The target was a DUF5678 domain-containing protein from unclassified Candidatus Altiarchaeales.

Target sequence: MEKTQKWREVMSKYVPEDFRYREYEGGYAVIIDKDVKFVPKDGDVVGTLEKIRSECPEKIPKLIKLHRG

Starting nanobody, numbered sequentially along the chain: QVQLQESGGGLVQAGGSLRLSCAASGRTFSRYSMGWFRQAPGKEREFVATINPSGSSTYYTDSVKGRFTISRDNAKNTVYLQMNSLKPDDTAVYYCAAANGYALYGGRESLYDYWGQGTQVTVSS

Folding the sequences together gives this model.
């Protein structure tokens, strides 16, 4: 309950309120500046972060777990 | 998976216009951020323009701002690039790309999951 409300509140700063997370729940959001990349449940979050690091080594992405309610 | 196919490329004289189209397969097109990238001979692929899923936000690289317009029609699963005032420096293969997410500052190729095969644009003097 609290985990679900916490990440939704954080995500509301980056995506519209009518955005449907359904297919991404259980996965991650990777945030760089205002850009949001989704990684589905059991997706390769480490590989995603490595690609971002190699492209933008000076940026530190924010990683948000999209806990299922 | 989404499959992307660009069309509308060709040969055009400097000062002319072209409209590129990118048709997407799949039922989830409206959830993707869409982008256009281009690659000139001997250069790395570079960002051109991006549009968020609803079409409410766009972002352009500086060299095309004011000349190119990205748009989308979610009912037709299609994204467009209207290119006006074309210059020889715009000559490149243009690629359509799709991302799971909101890619507002689109210059990061790593955010894009799916890519088309490209369409050639050649601008003659």
């Amino acid at each position: 309950m609290e985990k679900t409300q916490k990440w939704r509140e954080v995500m509301s700063k980056y995506v519209p309120e009518d955005f449907r997370y359904r297919e991404y729940e259980g996965g991650y959001a990777v945030i760089i500046d205002k850009d949001v990349k989704f990684v589905p449940k059991d997706g390769d979050v480490v590989g995603t972060l490595e690609k971002i690091r190699s492209e933008c080594p000076e940026k530190i992405p924010k990683l948000i777990k999209l806990h299922r309610g | 998976q989404v499959q992307l196919q660009e069309s509308g490329g060709g040969l055009v004289q400097a000062g002319g216009s072209l409209r590129l189209s990118c048709a997407a397969s799949g039922r989830t097109f409206s959830r993707y951020s869409m982008g256009w990238f281009r690659q000139a001979p001997g250069k790395e692929r570079e960002f051109v323009a991006t549009i968020n899923p609803s079409g409410s936000s766009t972002y352009y690289t500086d060299s095309v701002k004011g000349r190119f317009t990205i748009s989308r029609d979610n009912a037709k699963n299609t994204v467009y690039l209207q290119m006006n005032s074309l210059k020889p420096d715009d000559t490149a293969v243009y690629y359509c790309a799709a991302a799971n997410g909101y890619a507002l500052y689109g210059g990061r190729e790593s955010l894009y999951d799916y890519w088309g095969q490209g369409t050639q644009v050649t601008v003659s003097s």

Nothing was measured in the lab, and every structure and outcome here is a computed prediction.

## Mutant 1: R31N, Y102F

According to the structural model, R31N with Y102F decreased binding. In the starting nanobody, the first parent sequence, CDR1's Arg31 formed a salt bridge with target Glu23 and hydrogen-bonded to the backbone of Arg20. CDR3's Tyr102 lay against target Val15, Pro16 and Phe19. Asparagine cannot make that salt bridge, but the mutant could not be placed reliably, leaving the cause open.

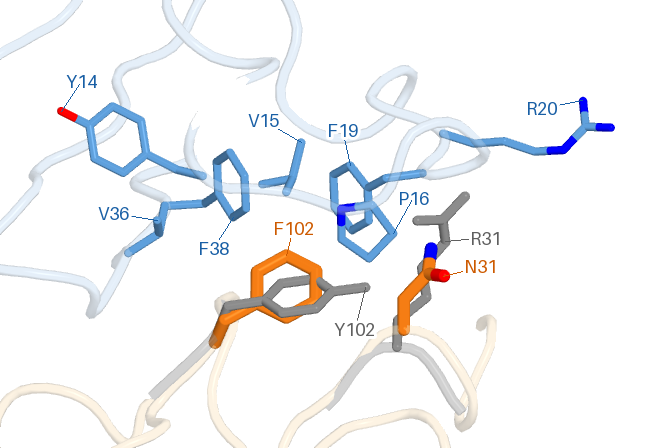
R31N and Y102F near target Val15, Pro16, Phe19 and Arg20, with old side chains gray, new ones orange and target residues blue. Throughout, dashed lines are the polar contacts of just the one model drawn; the discussion ignores those that don't recur across predictions.

## Mutant 2: R31M, G101I

For R31M with G101I, predicted binding was lower, and the binding geometry was uncertain. Methionine kept much of arginine's length but lost the charge that paired with target Glu23. CDR3's Gly101 had only grazed target Val36 and Phe38, and a branched side chain may have restricted the loop there.

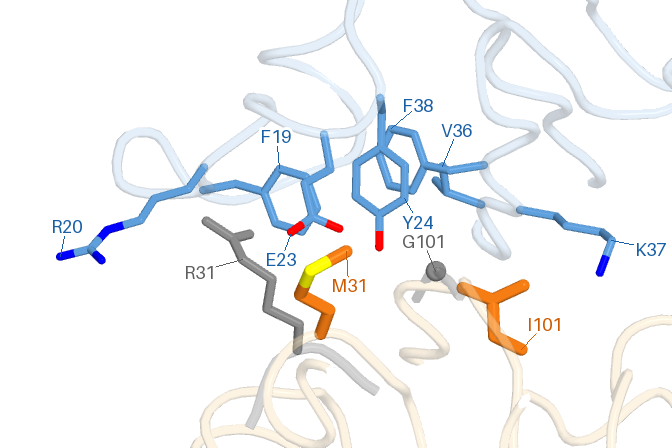
R31M and G101I near target Arg20, Glu23, Val36 and Phe38.

## Mutant 3: L104I, E109T

As a result of L104I and E109T, both in CDR3, predicted affinity was gained. Leu104 had rested on target Lys34, whereas Ile104 settled against the hydrophobic Tyr14, Val36 and Phe38 and paired its backbone with Val36. Thr109 hydrogen-bonded to target Glu55, where Glu109 had used its backbone.

The loop appeared to shift register: the binder's Tyr102 took over Asn100's backbone pairing with target Phe38, leaving Val15 and reaching Tyr24. CDR2's Ser54 also gained a hydrogen bond to target Asp18. Isoleucine favors extended strands, and threonine removed a negative charge near Glu55, so either could have helped. This became the parent sequence.

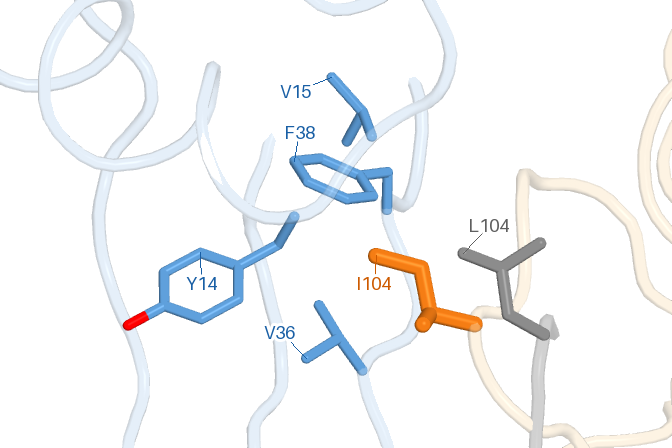
L104I beside target Tyr14, Val36 and Phe38, with the old binder laid onto the new pose.

## Mutant 4: I104L, L111I

For the I104L and L111I variant, predicted affinity relative to the parent sequence fell, and no convincing complex emerged. CDR3's Leu111 had lain across target Asp35 and Lys37, with a backbone hydrogen bond to the latter. Both mutations merely moved a side-chain branch, suggesting that shape mattered at one or both sites.

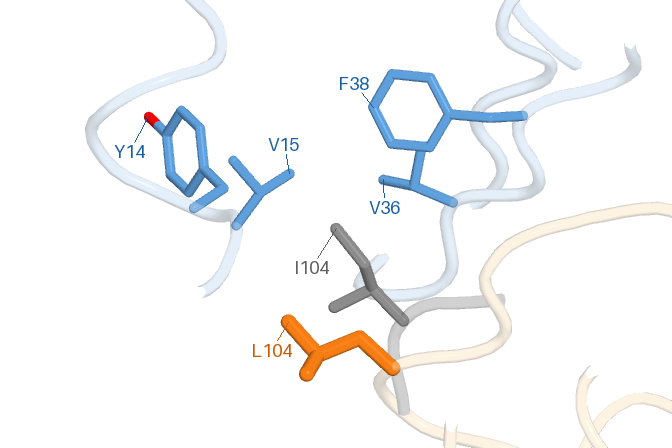
I104L beside target Tyr14, Val36 and Phe38, with the mutant laid onto the parent's pose.

## Mutant 5: G106S, L111P

Per the model, G106S with L111P probably impaired recognition of the target. Gly106 and Leu111 had made backbone hydrogen bonds to target Asp35 and Lys37, respectively. Serine allows fewer backbone conformations than glycine, and proline lacks an amide hydrogen, so either might have disturbed CDR3. The mutant's placement was too doubtful to tell.

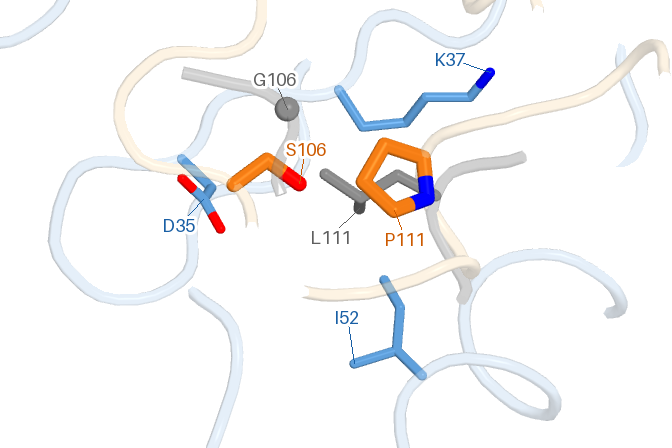
G106S and L111P near target Asp35 and Lys37.

## Mutant 6: N100L, Y102G, L111G

Applied together, N100L, Y102G and L111G were predicted to be highly detrimental to binding, with no dependable arrangement of the complex. CDR3's Asn100 had only skimmed the target, but Tyr102 had covered target Pro16, Phe19, Tyr24 and Phe38. The glycines removed both that ring and Leu111's packing, the likeliest explanation.

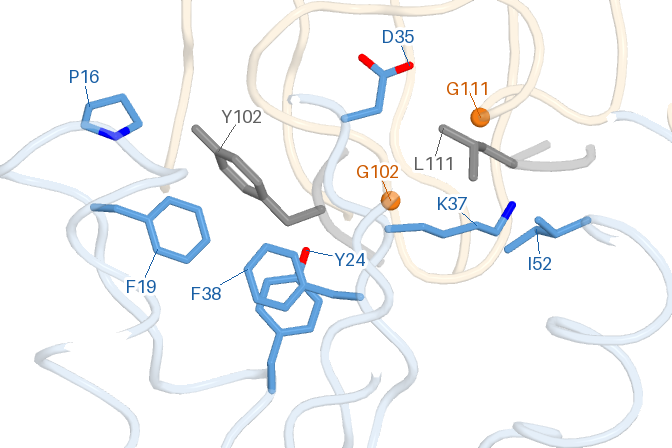
Y102G and L111G near target Pro16, Phe19, Tyr24, Lys37 and Phe38.

## Mutant 7: G106K, G107H

According to the model, G106K with G107H sharply decreased binding and left the docking unresolved. Both CDR3 glycines had sat by target Asp35, Gly106 hydrogen-bonding through its backbone. Lysine might seem a natural partner for aspartate, but this stretch may have needed glycine's small size or flexibility.

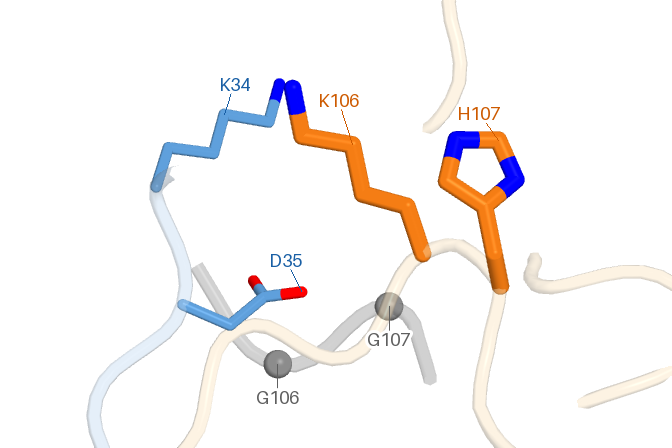
G106K and G107H near target Lys34 and Asp35, with the mutant laid onto the parent's pose.

## Mutant 8: S30A, I104L, Y112L

For S30A, I104L and Y112L, predicted binding was much lower, and the new contacts could not be established. CDR1's Ser30 had hardly reached target Arg20, while CDR3's Tyr112 had made a backbone hydrogen bond to target Lys51. Reverting Ile104 again accompanied a loss, although Tyr112's ring might also have supported the loop.

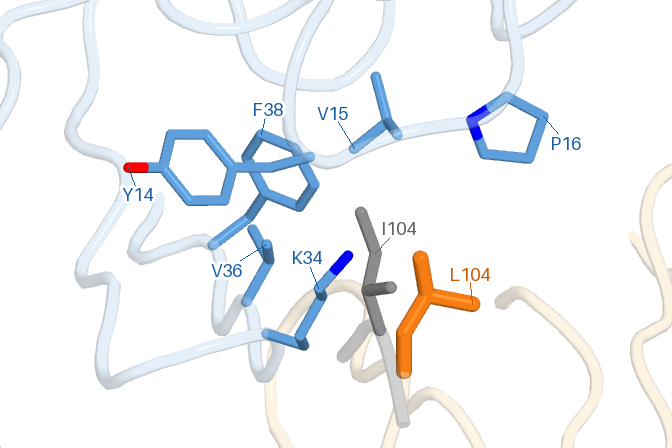
I104L near target Tyr14, Lys34, Val36 and Phe38.

## Mutant 9: Y102F, I104L, G106F

As a result of Y102F, I104L and G106F, much predicted affinity was lost, along with any well-defined binding mode. Phe102 retained an aromatic ring, the mildest change. Leu104 altered the side chain lying on target Tyr14, Val36 and Phe38, and Phe106 put bulk where glycine had approached Asp35. Both positions had figured in earlier losses.

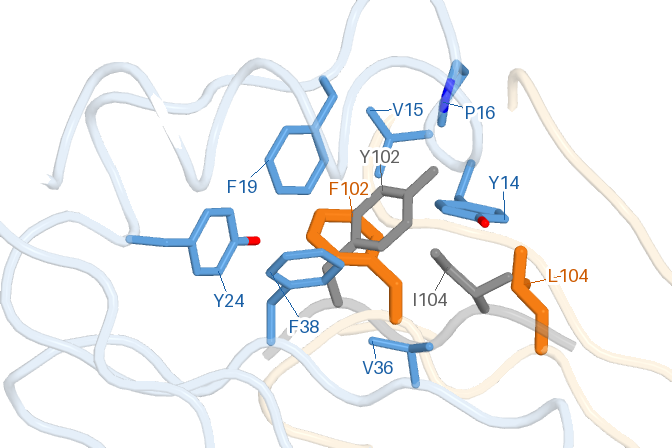
Y102F and I104L near target Tyr14, Phe19, Val36 and Phe38, with the mutant laid onto the parent's pose.

## Mutant 10: Y105Q, Y112R

For the Y105Q and Y112R variant, predicted affinity fell, with no trustworthy structure to explain it. CDR3's Tyr105 had leaned on target Lys34 and Asp35, and glutamine offered less surface. Arg112 would have brought positive charge toward target Lys51, a possible repulsion.

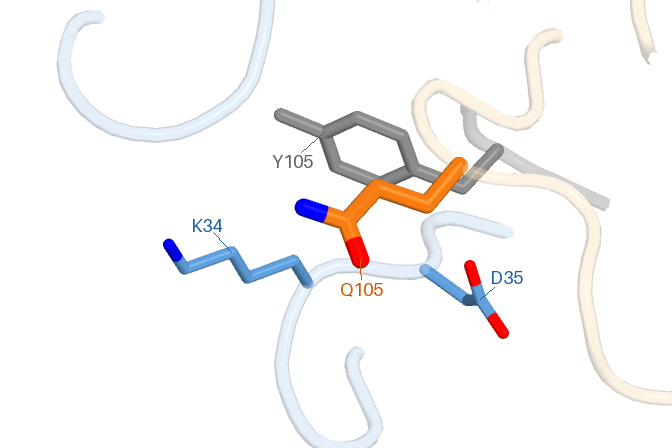
Y105Q beside target Lys34 and Asp35.

## Mutant 11: S56R, S110G

Per the model, S56R with S110G probably left recognition intact. In CDR2, Arg56 traded serine's hydrogen bond to target Asp18 for a salt bridge with Glu17, while the binder's Asn52 and Tyr102 picked up hydrogen bonds to Asp18. In CDR3, Gly110 kept the backbone bond to target Glu55 but lost serine's side-chain bond and its packing on Lys51, Ile52 and Glu55. Gains and losses may have canceled, and the parent sequence stayed.

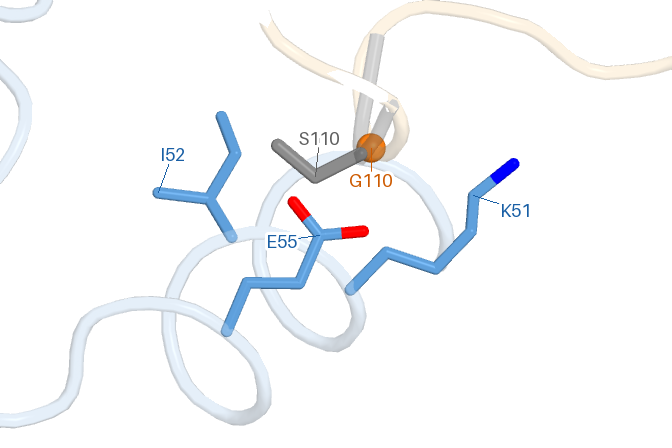
S110G beside target Lys51, Ile52 and Glu55.

## Mutant 12: G101K, D113L

G101K with D113L was predicted to be strongly detrimental to binding, and the binder's position became uncertain. CDR3's Asp113 had formed salt bridges with target Lys37 and Lys51, which leucine could not replace. Lys101 added bulk and charge near target Tyr24, Phe38 and Pro40. Either could explain the loss.

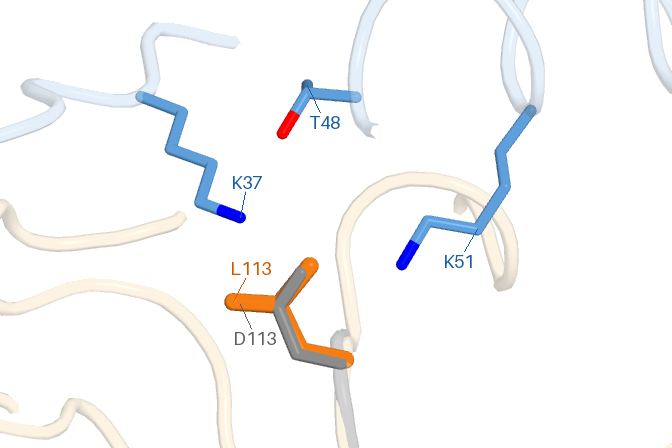
D113L near target Lys37 and Lys51, with the mutant laid onto the parent's pose.

## Mutant 13: A103L, Y105R

According to the model, A103L with Y105R greatly increased binding. CDR3's Ala103 had scarcely reached target Val36 and Lys37, whereas Leu103 packed against Lys37, whose long aliphatic stem suits a hydrophobic neighbor. Arg105 kept tyrosine's contact with target Lys34 but lost Asp35 and brought like charges together. The leucine was the easier gain to rationalize, though neither mutation was tested alone. Both entered the parent sequence.

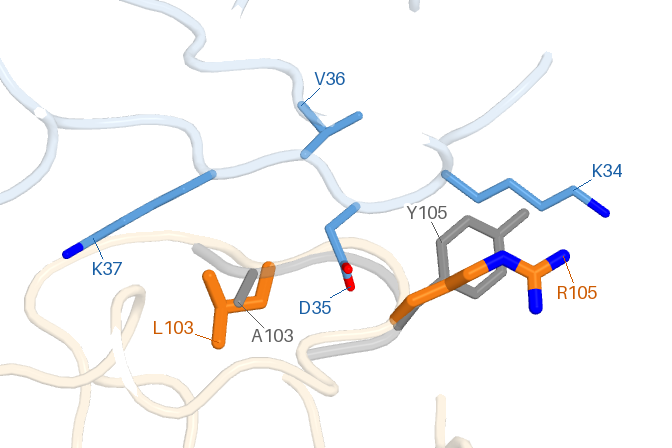
A103L and Y105R beside target Lys34, Asp35, Val36 and Lys37.

## Mutant 14: S54L, Y102G, R105K

For S54L, Y102G and R105K, predicted binding was far lower. Leu54 lost serine's hydrogen bond to target Asp18, while Lys105 still lay against Lys34. Gly102 preserved the backbone pairing with target Phe38 but gave up all the ring's packing, although the binder's Ile104 now reached Phe19. Backbone pairing alone was apparently not enough.

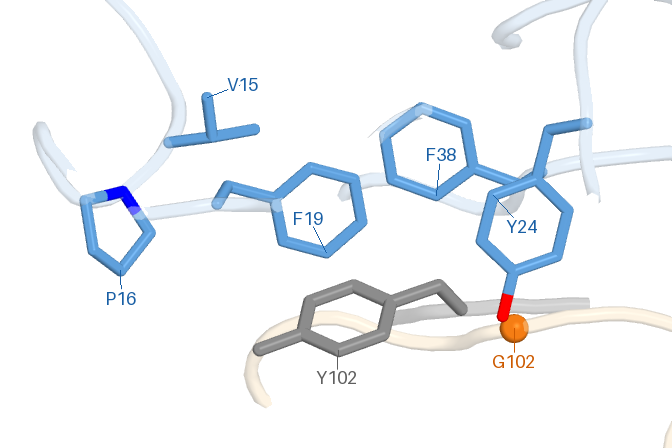
Y102G near target Pro16, Phe19, Tyr24 and Phe38.

## Mutant 15: R108Y, T109V

As a result of R108Y and T109V, predicted affinity was neither gained nor lost. CDR3's Arg108 had formed salt bridges with target Asp33 and Asp35. Tyr108 hydrogen-bonded to Asp33, kept the packing on Ile32 and Asp35, and extended it to Cys56 and Lys59, perhaps compensating for the missing charge. Val109 gave up threonine's hydrogen bonds to target Glu55. The parent sequence was retained.

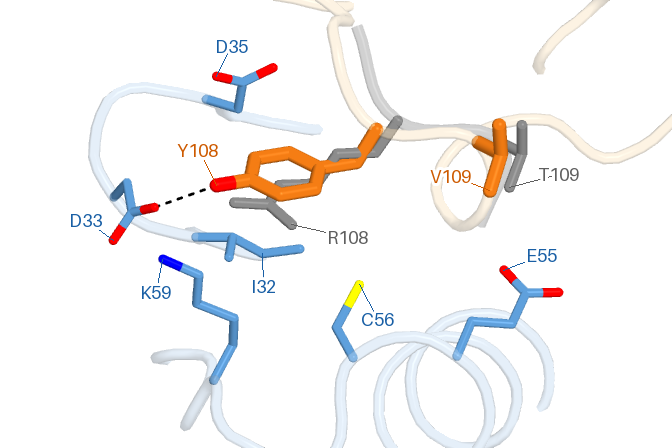
R108Y and T109V near target Ile32, Asp33, Asp35, Glu55, Cys56 and Lys59.

## Mutant 16: L103M, G106W

For the L103M and G106W variant, predicted affinity fell steeply. Met103 still touched target Lys37. Trp106 spread over target Ile32, Asp35, Val36 and Lys37, but glycine's backbone hydrogen bond to Asp35 disappeared, as did the binder's Leu111 contact with that residue. The extra surface probably came at the expense of the loop's fit.

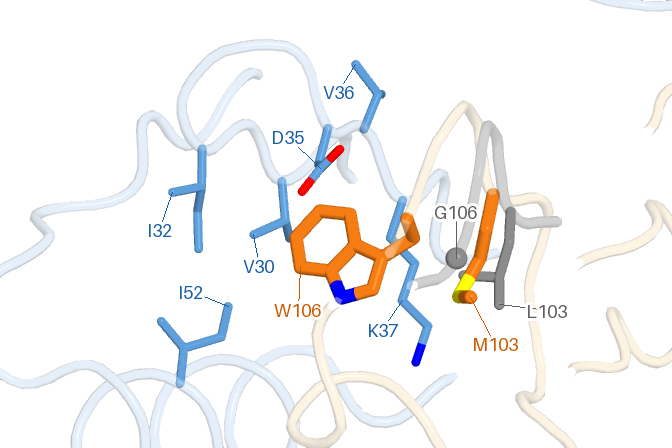
L103M and G106W beside target Ile32, Asp35, Val36 and Lys37.

## Mutant 17: N100L, Y102F, T109V

Per the model, N100L, Y102F and T109V probably enhanced recognition. Leu100 packed on target Pro40, which asparagine had only brushed. Phe102 kept the ring contacts and backbone pairing, and added a backbone hydrogen bond to target Tyr24. Val109 let go of target Glu55, which gained a salt bridge with the binder's Arg108.

Better hydrophobic packing plausibly contributed, but no mutation was isolated. Each had appeared earlier in a losing or neutral mutant, showing how partners and background can obscure an effect. This became the parent sequence.

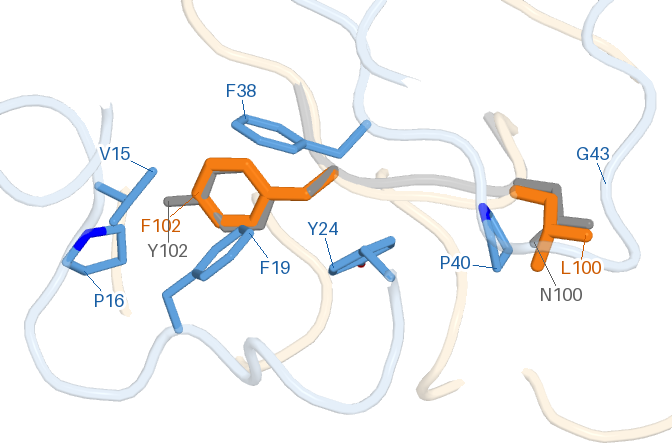
N100L and Y102F near target Pro16, Phe19, Tyr24, Phe38 and Pro40.

## Mutant 18: G101S, F102T

G101S with F102T was predicted to be severely detrimental to binding. Ser101, like glycine, made only glancing contact. Thr102 held on to target Tyr24 and Phe38 but could not reach Pro16 or Phe19. The binder's Ser54 and Ser56 also lost target Asp18, and Arg31 lost its salt bridge with target Asp42, suggesting that the ring had helped seat the other loops.

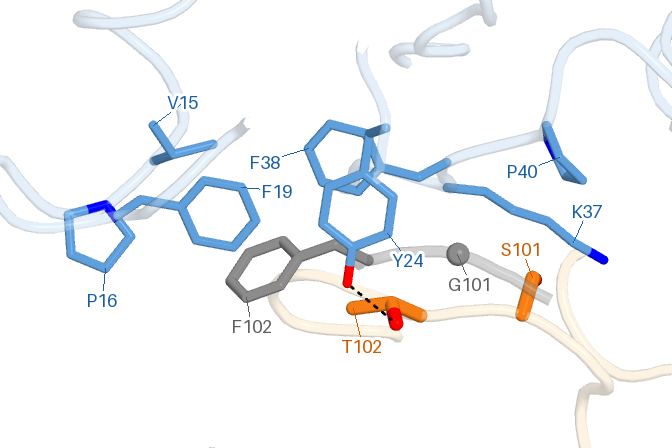
G101S and F102T near target Pro16, Phe19, Tyr24 and Phe38.

## The final design

Mutant 17 was the best overall, with a confidently modelled interface and far better predicted binding than the start. It carried N100L, Y102F, A103L, L104I, Y105R and E109V.

Final sequence: QVQLQESGGGLVQAGGSLRLSCAASGRTFSRYSMGWFRQAPGKEREFVATINPSGSSTYYTDSVKGRFTISRDNAKNTVYLQMNSLKPDDTAVYYCAAALGFLIRGGRVSLYDYWGQGTQVTVSS

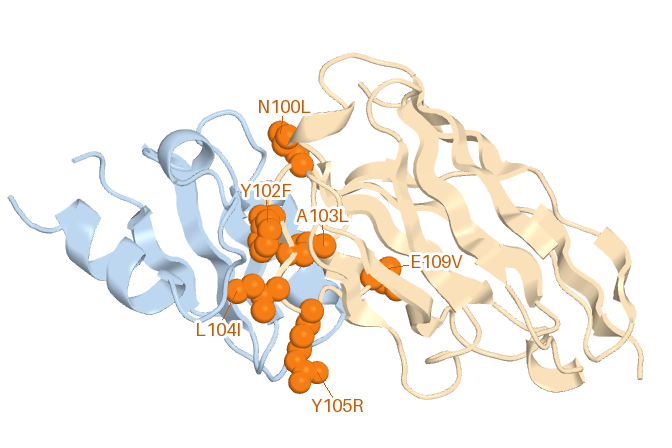
The final complex, with the target pale blue, the binder pale orange and side chains differing from the start as orange spheres.

## What this target wants

The predictions favored a CDR3 that paired its backbone with target Val36 and Phe38 and covered the adjacent hydrophobic surface. That meant an aromatic ring at binder position 102, isoleucine at 104, and leucines at 100, 103 and 111 against target Pro40 and Lys37.

Around this core, the favored designs matched the target's charges: Asp113 met target Lys37 and Lys51, Arg108 met Asp33, Asp35 and Glu55, and Arg31 met Glu23 and Asp42. CDR2's serines hydrogen-bonded to target Asp18. Binder positions 56, 108, 109 and 110 tolerated some change.

The predictions argued against removing the ring at 102, restoring leucine at 104, replacing the glycines at 101, 106 and 107, altering Leu111 or Tyr112, or neutralizing Arg31 or Asp113. Because every mutant combined mutations, these preferences remain inferences, best supported where losses recurred, at positions 102, 104 and 106.